Side-chain choices in a nanobody against a DUF427 domain-containing protein

The surface this nanobody covers on its target, a DUF427 domain-containing protein, is built from strands and loops. It mixes valines and aromatic residues with asparagines and glutamates, so it presents both nonpolar and polar chemistry.

The target sequence: MPTASWNRAVIAQAADDDIKVVENNVYFPPSAVNQSYLQASSHQTTCPWKGTASYYNVVVDGKVNENAAWYYPQPFDAAKEIAGHVAFWRGIDVQS

The starting nanobody, a VHH of 123 residues: EVQLVESGGGLVQPGGSLRLSCAASGFTNFKLSLIGWVRRAPGKGEELVARIFPLGDYTYYADSVKGRFTISADISKNTAYLQMNSLRVEDTAVYYCARISAGPDGHDTFDIWGQGTLVTVSS

In silico complex, binder last:
Amino acid sequence: MPTASWNRAVIAQAADDDIKVVENNVYFPPSAVNQSYLQASSHQTTCPWKGTASYYNVVVDGKVNENAAWYYPQPFDAAKEIAGHVAFWRGIDVQS
Amino acid sequence: EVQLVESGGGLVQPGGSLRLSCAASGFTNFKLSLIGWVRRAPGKGEELVARIFPLGDYTYYADSVKGRFTISADISKNTAYLQMNSLRVEDTAVYYCARISAGPDGHDTFDIWGQGTLVTVSS
């Protein structure tokens, strides 16, 4: 069962059929993410085919992993299947 | 198992052309994978030469090869290609095909590598 974990907490968990794998990144549907561990970030980056990524900091027990999650709130058409889905990096342990 | 297998290297004269192939097997979804070519020459580090996202035909090229090299993909064959034209002696290197994990900020990492194919450009 796909998971994203950090600092002994499960940040996201979904069934195999509910995740998307794009460019070798696991994208979790927003319903699979524990929002209590996420803090909005003002950081943004732009991909020519996916659109503009927004970021979350991951916060567990007062420890902050800055910009450790990203998502595309309004992706371009080619990436519409991952709209709002959350992917993780920067030391987040992603198992699928 | 997930594998990348390169072919098409060889000896060619300056100004010549060569086409490299990278056959992928064991991929869950090749069209959504990011594939690139990395070259390594003696005394130099690794250089990402080109990469492609097959579904949308989105490409990147190093400045050193722009206008001379073309990366492409055939989704039906799970294969990426690097067409190398106007070859120069400095293009001599071992060329590796790799699967790329795309960072959201443009920094990529590589997790699956082929065995490499040697390209020698010499008169």

Residues are numbered sequentially along each chain, not by an antibody convention. All structures here, and all verdicts on whether a mutation strengthens, weakens or preserves binding, are computed rather than measured. Each candidate is a mutation of the working design, the best so far, and is compared with it. At first that is the starting nanobody, which cannot be placed reliably on the target.

The first candidate is L34F, in CDR1, where the leucine's contacts are unknown. It underperforms in silico and is set aside. The mutant has no dependable pose either, so no contact explains why the larger aromatic side chain does worse.

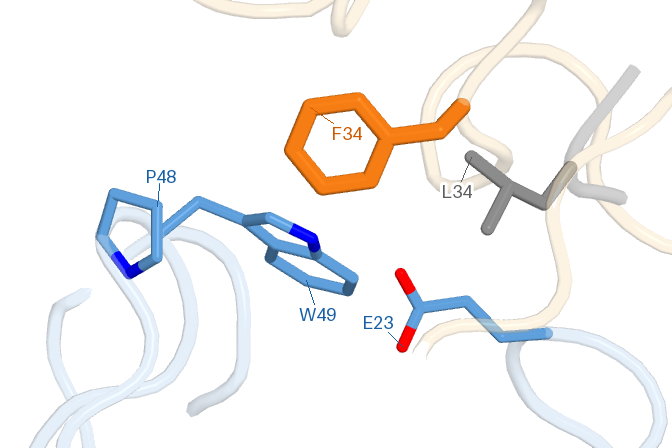
L34F with target Glu23, Pro48 and Trp49; in the close-ups the old side chain is gray, the new one orange and target residues blue. In every panel, a dashed line is a polar contact in that particular model; the description keeps to bonds found in a majority of the models.

S101Y replaces a small CDR3 serine, also without known partners, with tyrosine. This candidate comes out behind in the prediction. Its placement stays uncertain, though a bulky ring may be more than the position can hold.

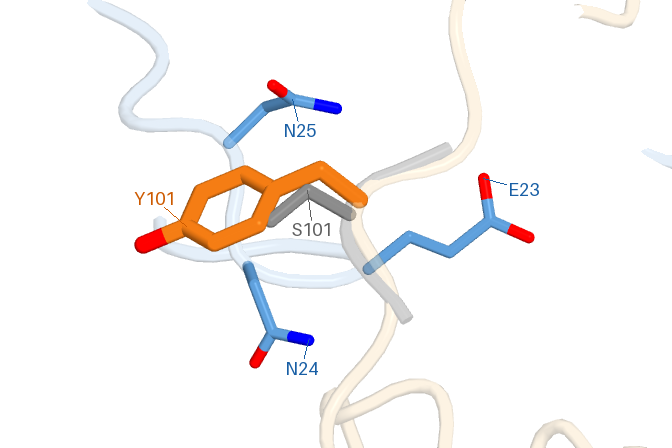
S101Y with target Glu23, Asn24 and Asn25.

R99V exchanges a long, charged CDR3 side chain of undetermined contacts for a short hydrophobic one. The working design outperforms it in silico. No reliable pose emerges, so the loss of arginine's reach and hydrogen-bond donors is only a possible cause.

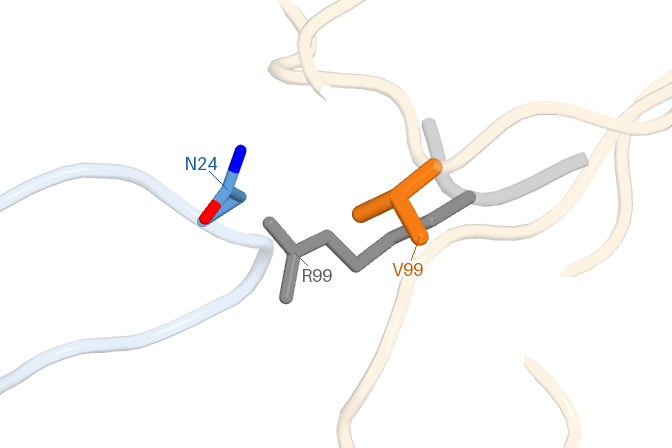
R99V beside target Asn24.

L32P puts proline into CDR1, in place of a leucine with no assignable contacts. In the prediction it falls behind. The pose remains unresolved, but proline restricts the backbone and removes its amide hydrogen, and either change could hurt.

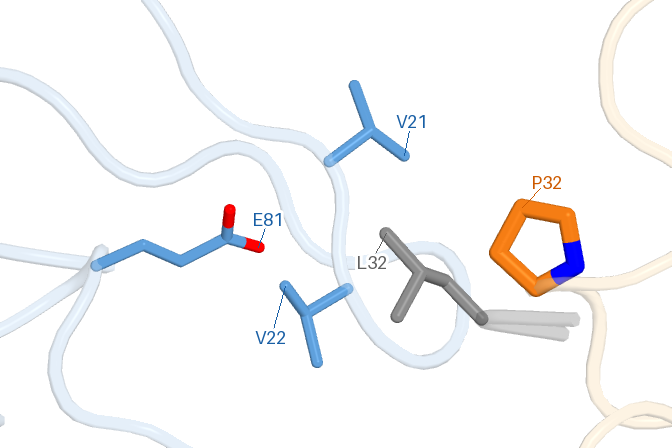
L32P with target Val21, Val22 and Glu81.

D105N removes a negative charge from CDR3 while keeping the shape of the aspartate, whose partners are unknown. It underperforms in silico. With neither version placed reliably, the result has no structural explanation.

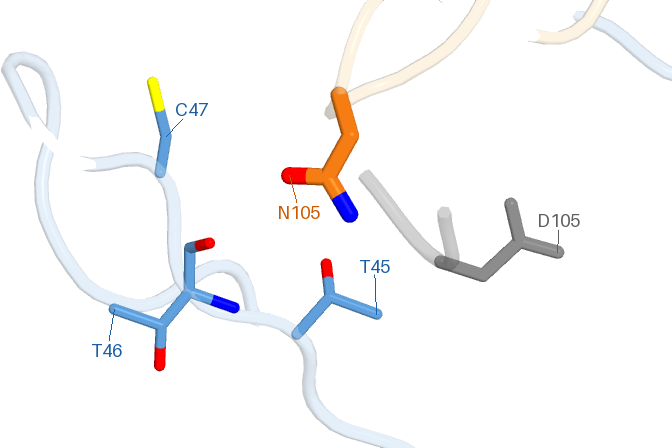
D105N, with the old binder laid onto the new pose, beside target Thr45, Thr46 and Cys47.

Y58F takes the hydroxyl off a CDR2 tyrosine with no established contacts. The two designs come out about level in the prediction, and tyrosine stays. Placement is still uncertain, but the hydroxyl seems to matter little in this background.

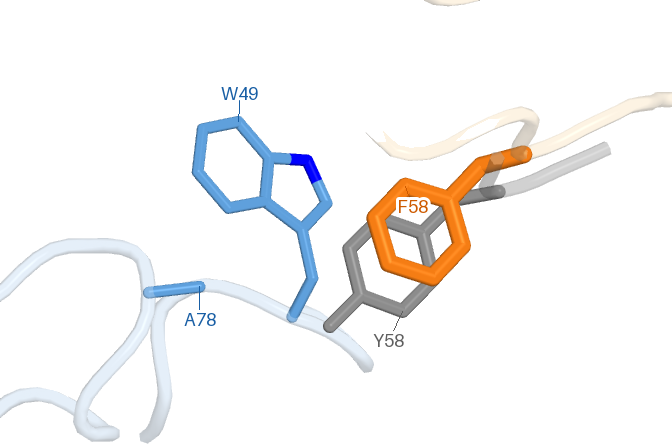
Y58F with target Trp49 and Ala78.

R99Y returns to the CDR3 arginine, its partners still undefined, and substitutes an aromatic ring. This candidate comes out behind in the prediction, again without a trustworthy pose. Since both valine and tyrosine lose to arginine, its charge or flexible reach may be what counts.

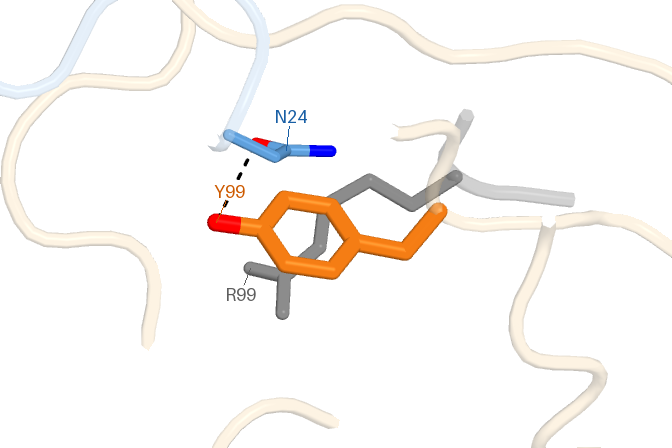
R99Y beside target Asn24.

L32Y places a tyrosine in CDR1, where the leucine's contacts remain unresolved. In silico it performs much like the working design, which keeps its leucine. There is no firm pose to interpret, although the position appears to tolerate a ring better than it does proline.

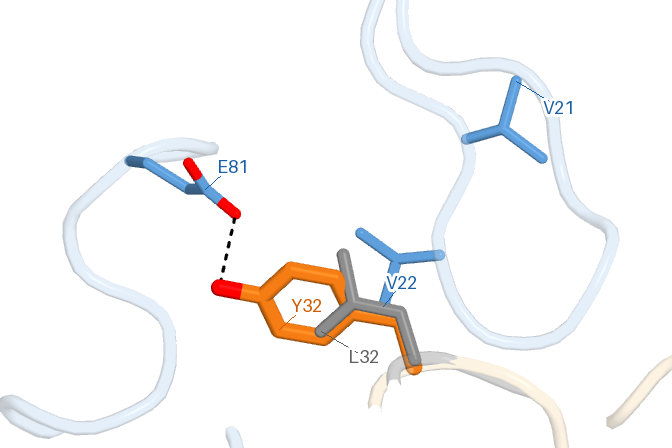
L32Y with target Val21, Val22 and Glu81.

A102V enlarges a CDR3 alanine whose neighbours on the target cannot be assigned. The mutant underperforms in silico. Its pose is equally uncertain, and crowding by the branched side chain is only a guess.

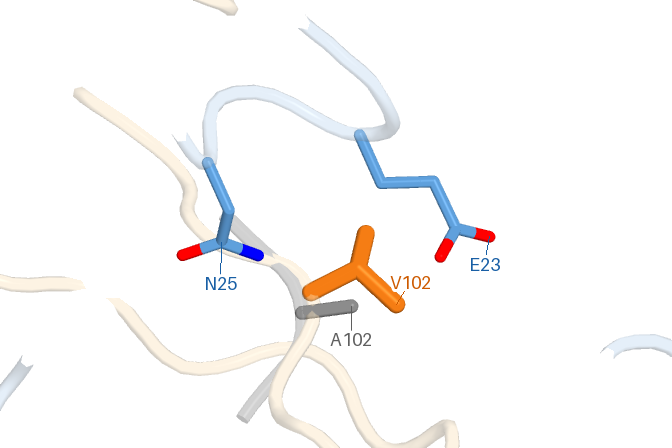
A102V with target Glu23 and Asn25.

S101T adds a methyl group to the CDR3 serine, which has no defined contacts. It comes out ahead in the prediction and becomes the working design. The nanobody now takes a credible pose, in which its Thr101 hydrogen-bonds to target Asn24 and packs against it. Threonine probably suits the site because it keeps a hydroxyl close to the backbone and adds a little packing surface without tyrosine's bulk.

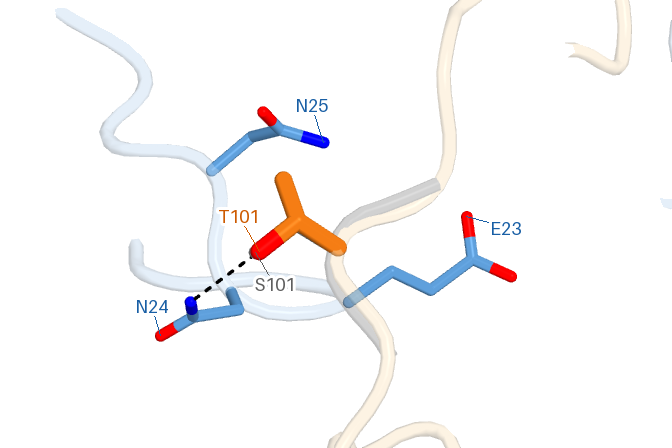
S101T with target Glu23, Asn24 and Asn25.

L34F is now made on the design carrying Thr101, where binder Leu34 only grazes target Glu23. It underperforms by a wide margin in silico. The mutant can no longer be placed with confidence. Phenylalanine loses in both backgrounds, perhaps because it disturbs the nearby binder loops. A light contact does not necessarily mean there is room to fill.

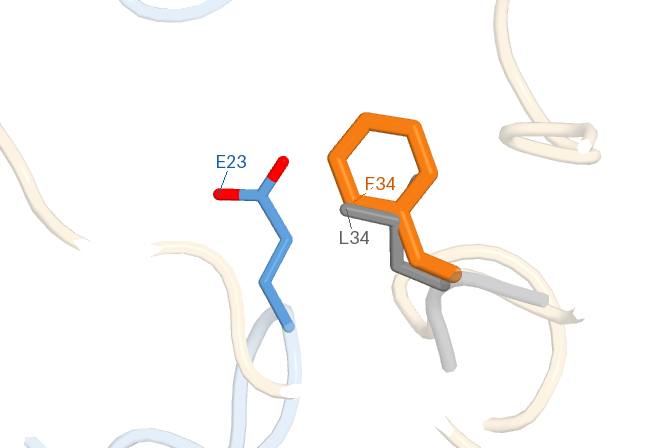
L34F beside target Glu23.

F53V shrinks a CDR2 phenylalanine that rests against target Glu23 and Trp49. The prediction puts it far ahead, and it is carried forward. Val53 keeps both contacts, and new ones appear in CDR1: binder Thr28 packs against target Val21, and binder Asn29 hydrogen-bonds to that valine's backbone. The smaller side chain likely lets the nanobody settle more snugly, so that a mutation in one loop benefits another.

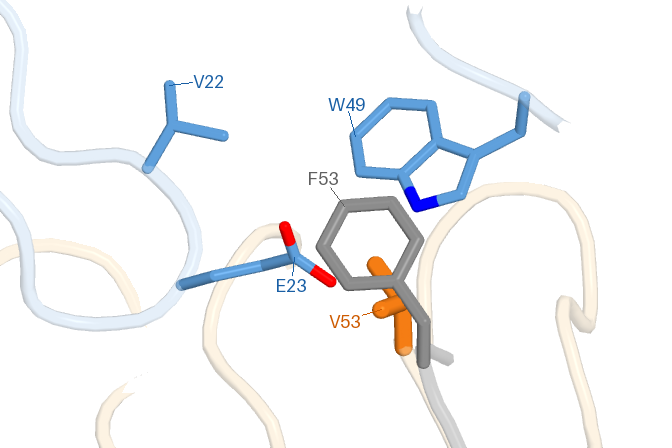
F53V with target Val22, Glu23 and Trp49.

V53N puts a polar amide in place of that valine, which touches target Glu23 and Trp49. It comes out behind in the prediction, so valine stays. Asn53 forms a hydrogen bond to target Glu23 but gives up the packing against both residues. The bond apparently does not repay the lost nonpolar contact, and small size alone seems insufficient here.

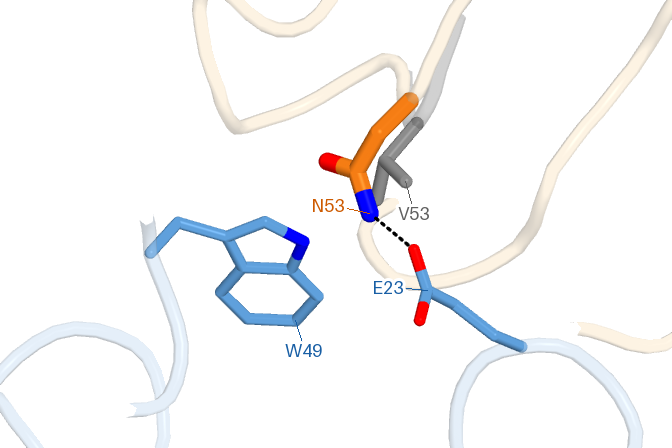
V53N with target Glu23 and Trp49.

Y58S removes the CDR2 ring that lies against target Trp49. The working design outperforms this candidate in silico. Ser58 still touches the tryptophan, and binder Leu32 gains a contact with target Glu81, so the partners alone do not explain the result. Given that phenylalanine is about neutral in the starting background, the ring's broad surface is probably the useful feature.

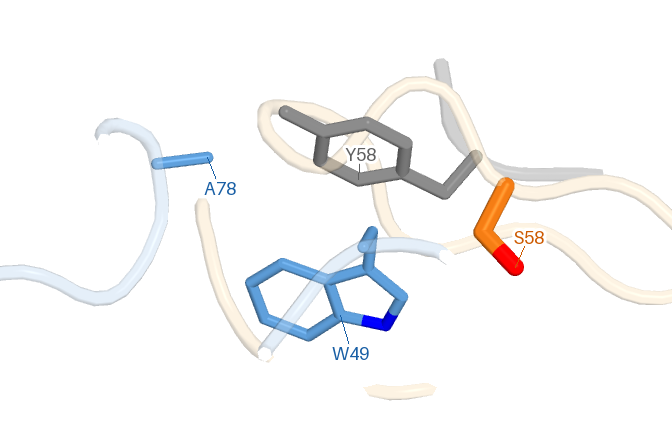
Y58S with target Trp49 and Ala78.

G56V adds a side chain at a CDR2 glycine that makes no consistent contact with the target. It outperforms the working design in silico and takes its place. Val56 packs against target Trp49, and binder Tyr58 now also reaches target Pro48. The likely benefit is a fuller hydrophobic cover over this target loop.

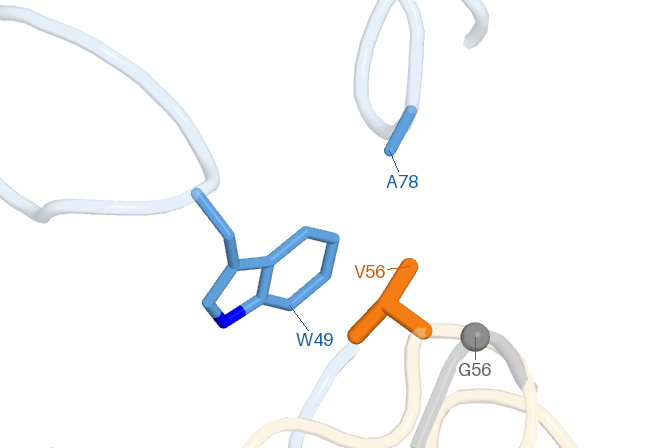
G56V with target Trp49 and Ala78.

L32I swaps leucine for its isomer in CDR1. Binder Leu32 packs against target Val22 and Trp49 and shares a backbone-to-backbone hydrogen bond with target Glu23. The candidate comes out far behind in the prediction, and leucine is retained. Ile32 keeps the backbone bond and the contact with target Val22 but no longer touches Trp49, and binder Asn29 loses its bond to the target Val21 backbone. Branching next to the backbone may shorten the side chain's reach and shift the loop. This would fit the earlier results, since tyrosine, like leucine, branches farther out, while proline constrains the backbone directly.

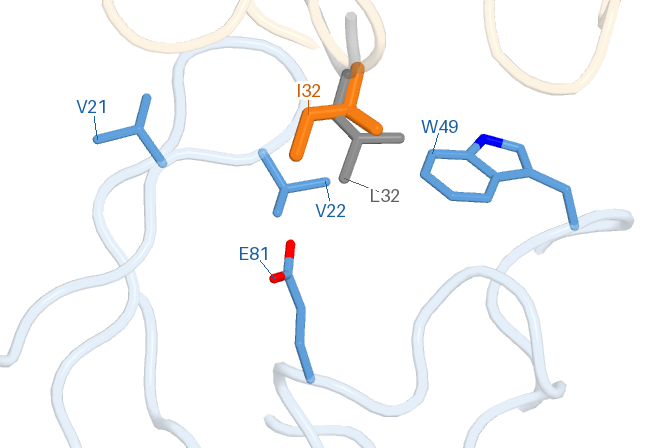
L32I with target Val21, Val22, Trp49 and Glu81.

A102S adds a hydroxyl in CDR3. Binder Ala102 packs against target Glu23, and its backbone hydrogen-bonds both to the backbone of that glutamate and to target Asn25. In silico the mutant underperforms and is not kept. Ser102 retains only the bond to target Asn25. With valine also unfavorable, the close backbone approach seems to need a side chain that is both very small and nonpolar.

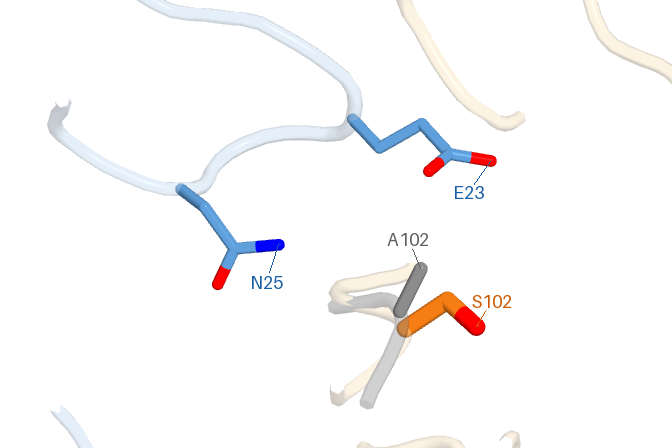
A102S with target Glu23 and Asn25.

The best design of the series is S101T+F53V+G56V. It comes out far ahead of the starting nanobody in the prediction, and its interface is modelled with confidence.

Its sequence: EVQLVESGGGLVQPGGSLRLSCAASGFTNFKLSLIGWVRRAPGKGEELVARIVPLVDYTYYADSVKGRFTISADISKNTAYLQMNSLRVEDTAVYYCARITAGPDGHDTFDIWGQGTLVTVSS

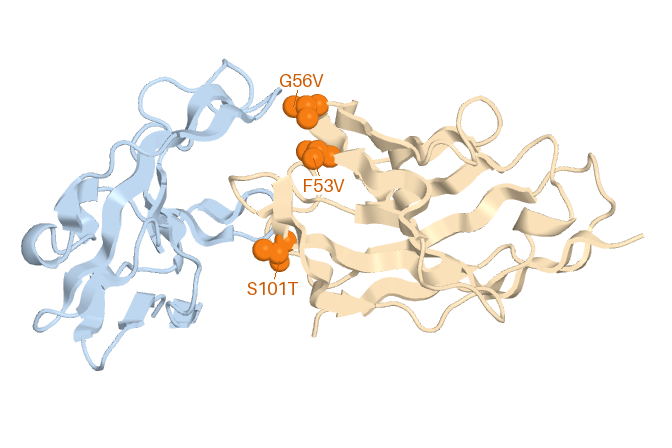
The whole final complex, with the target pale blue, the binder pale orange and the side chains changed by S101T+F53V+G56V as orange spheres.

On this target, the predictions favor a binder that surrounds target Trp49 with hydrophobic side chains of suitable shape. Binder Leu32, Val53, Val56 and Tyr58 all meet that tryptophan. The preferred pattern is leucine at 32, compact nonpolar residues at 53 and 56, and an aromatic ring at 58, which also covers target Pro48.

Along target Val21 to Asn25, they favor close packing combined with hydrogen bonds. Binder Thr28 and Asn29 engage target Val21, while binder Leu32 and Ala102 pair backbone to backbone with target Glu23, which binder Leu34 also touches. Target Asn24 takes hydrogen bonds from the binder's long, charged Arg99 and small, hydroxyl-bearing Thr101. Farther along CDR3, Pro104 lies against target Tyr55, Trp70 and Trp89 and bonds through its backbone to target Thr45, though no candidate tests that position. Binder Asp105 also touches target Trp89.

The changes to avoid, by these predictions, are aromatic bulk at binder positions 34, 53 and 101, proline or isoleucine at 32, asparagine at 53 or 105, loss of the ring at 58, valine or tyrosine at 99, and enlargement of Ala102 to serine or valine.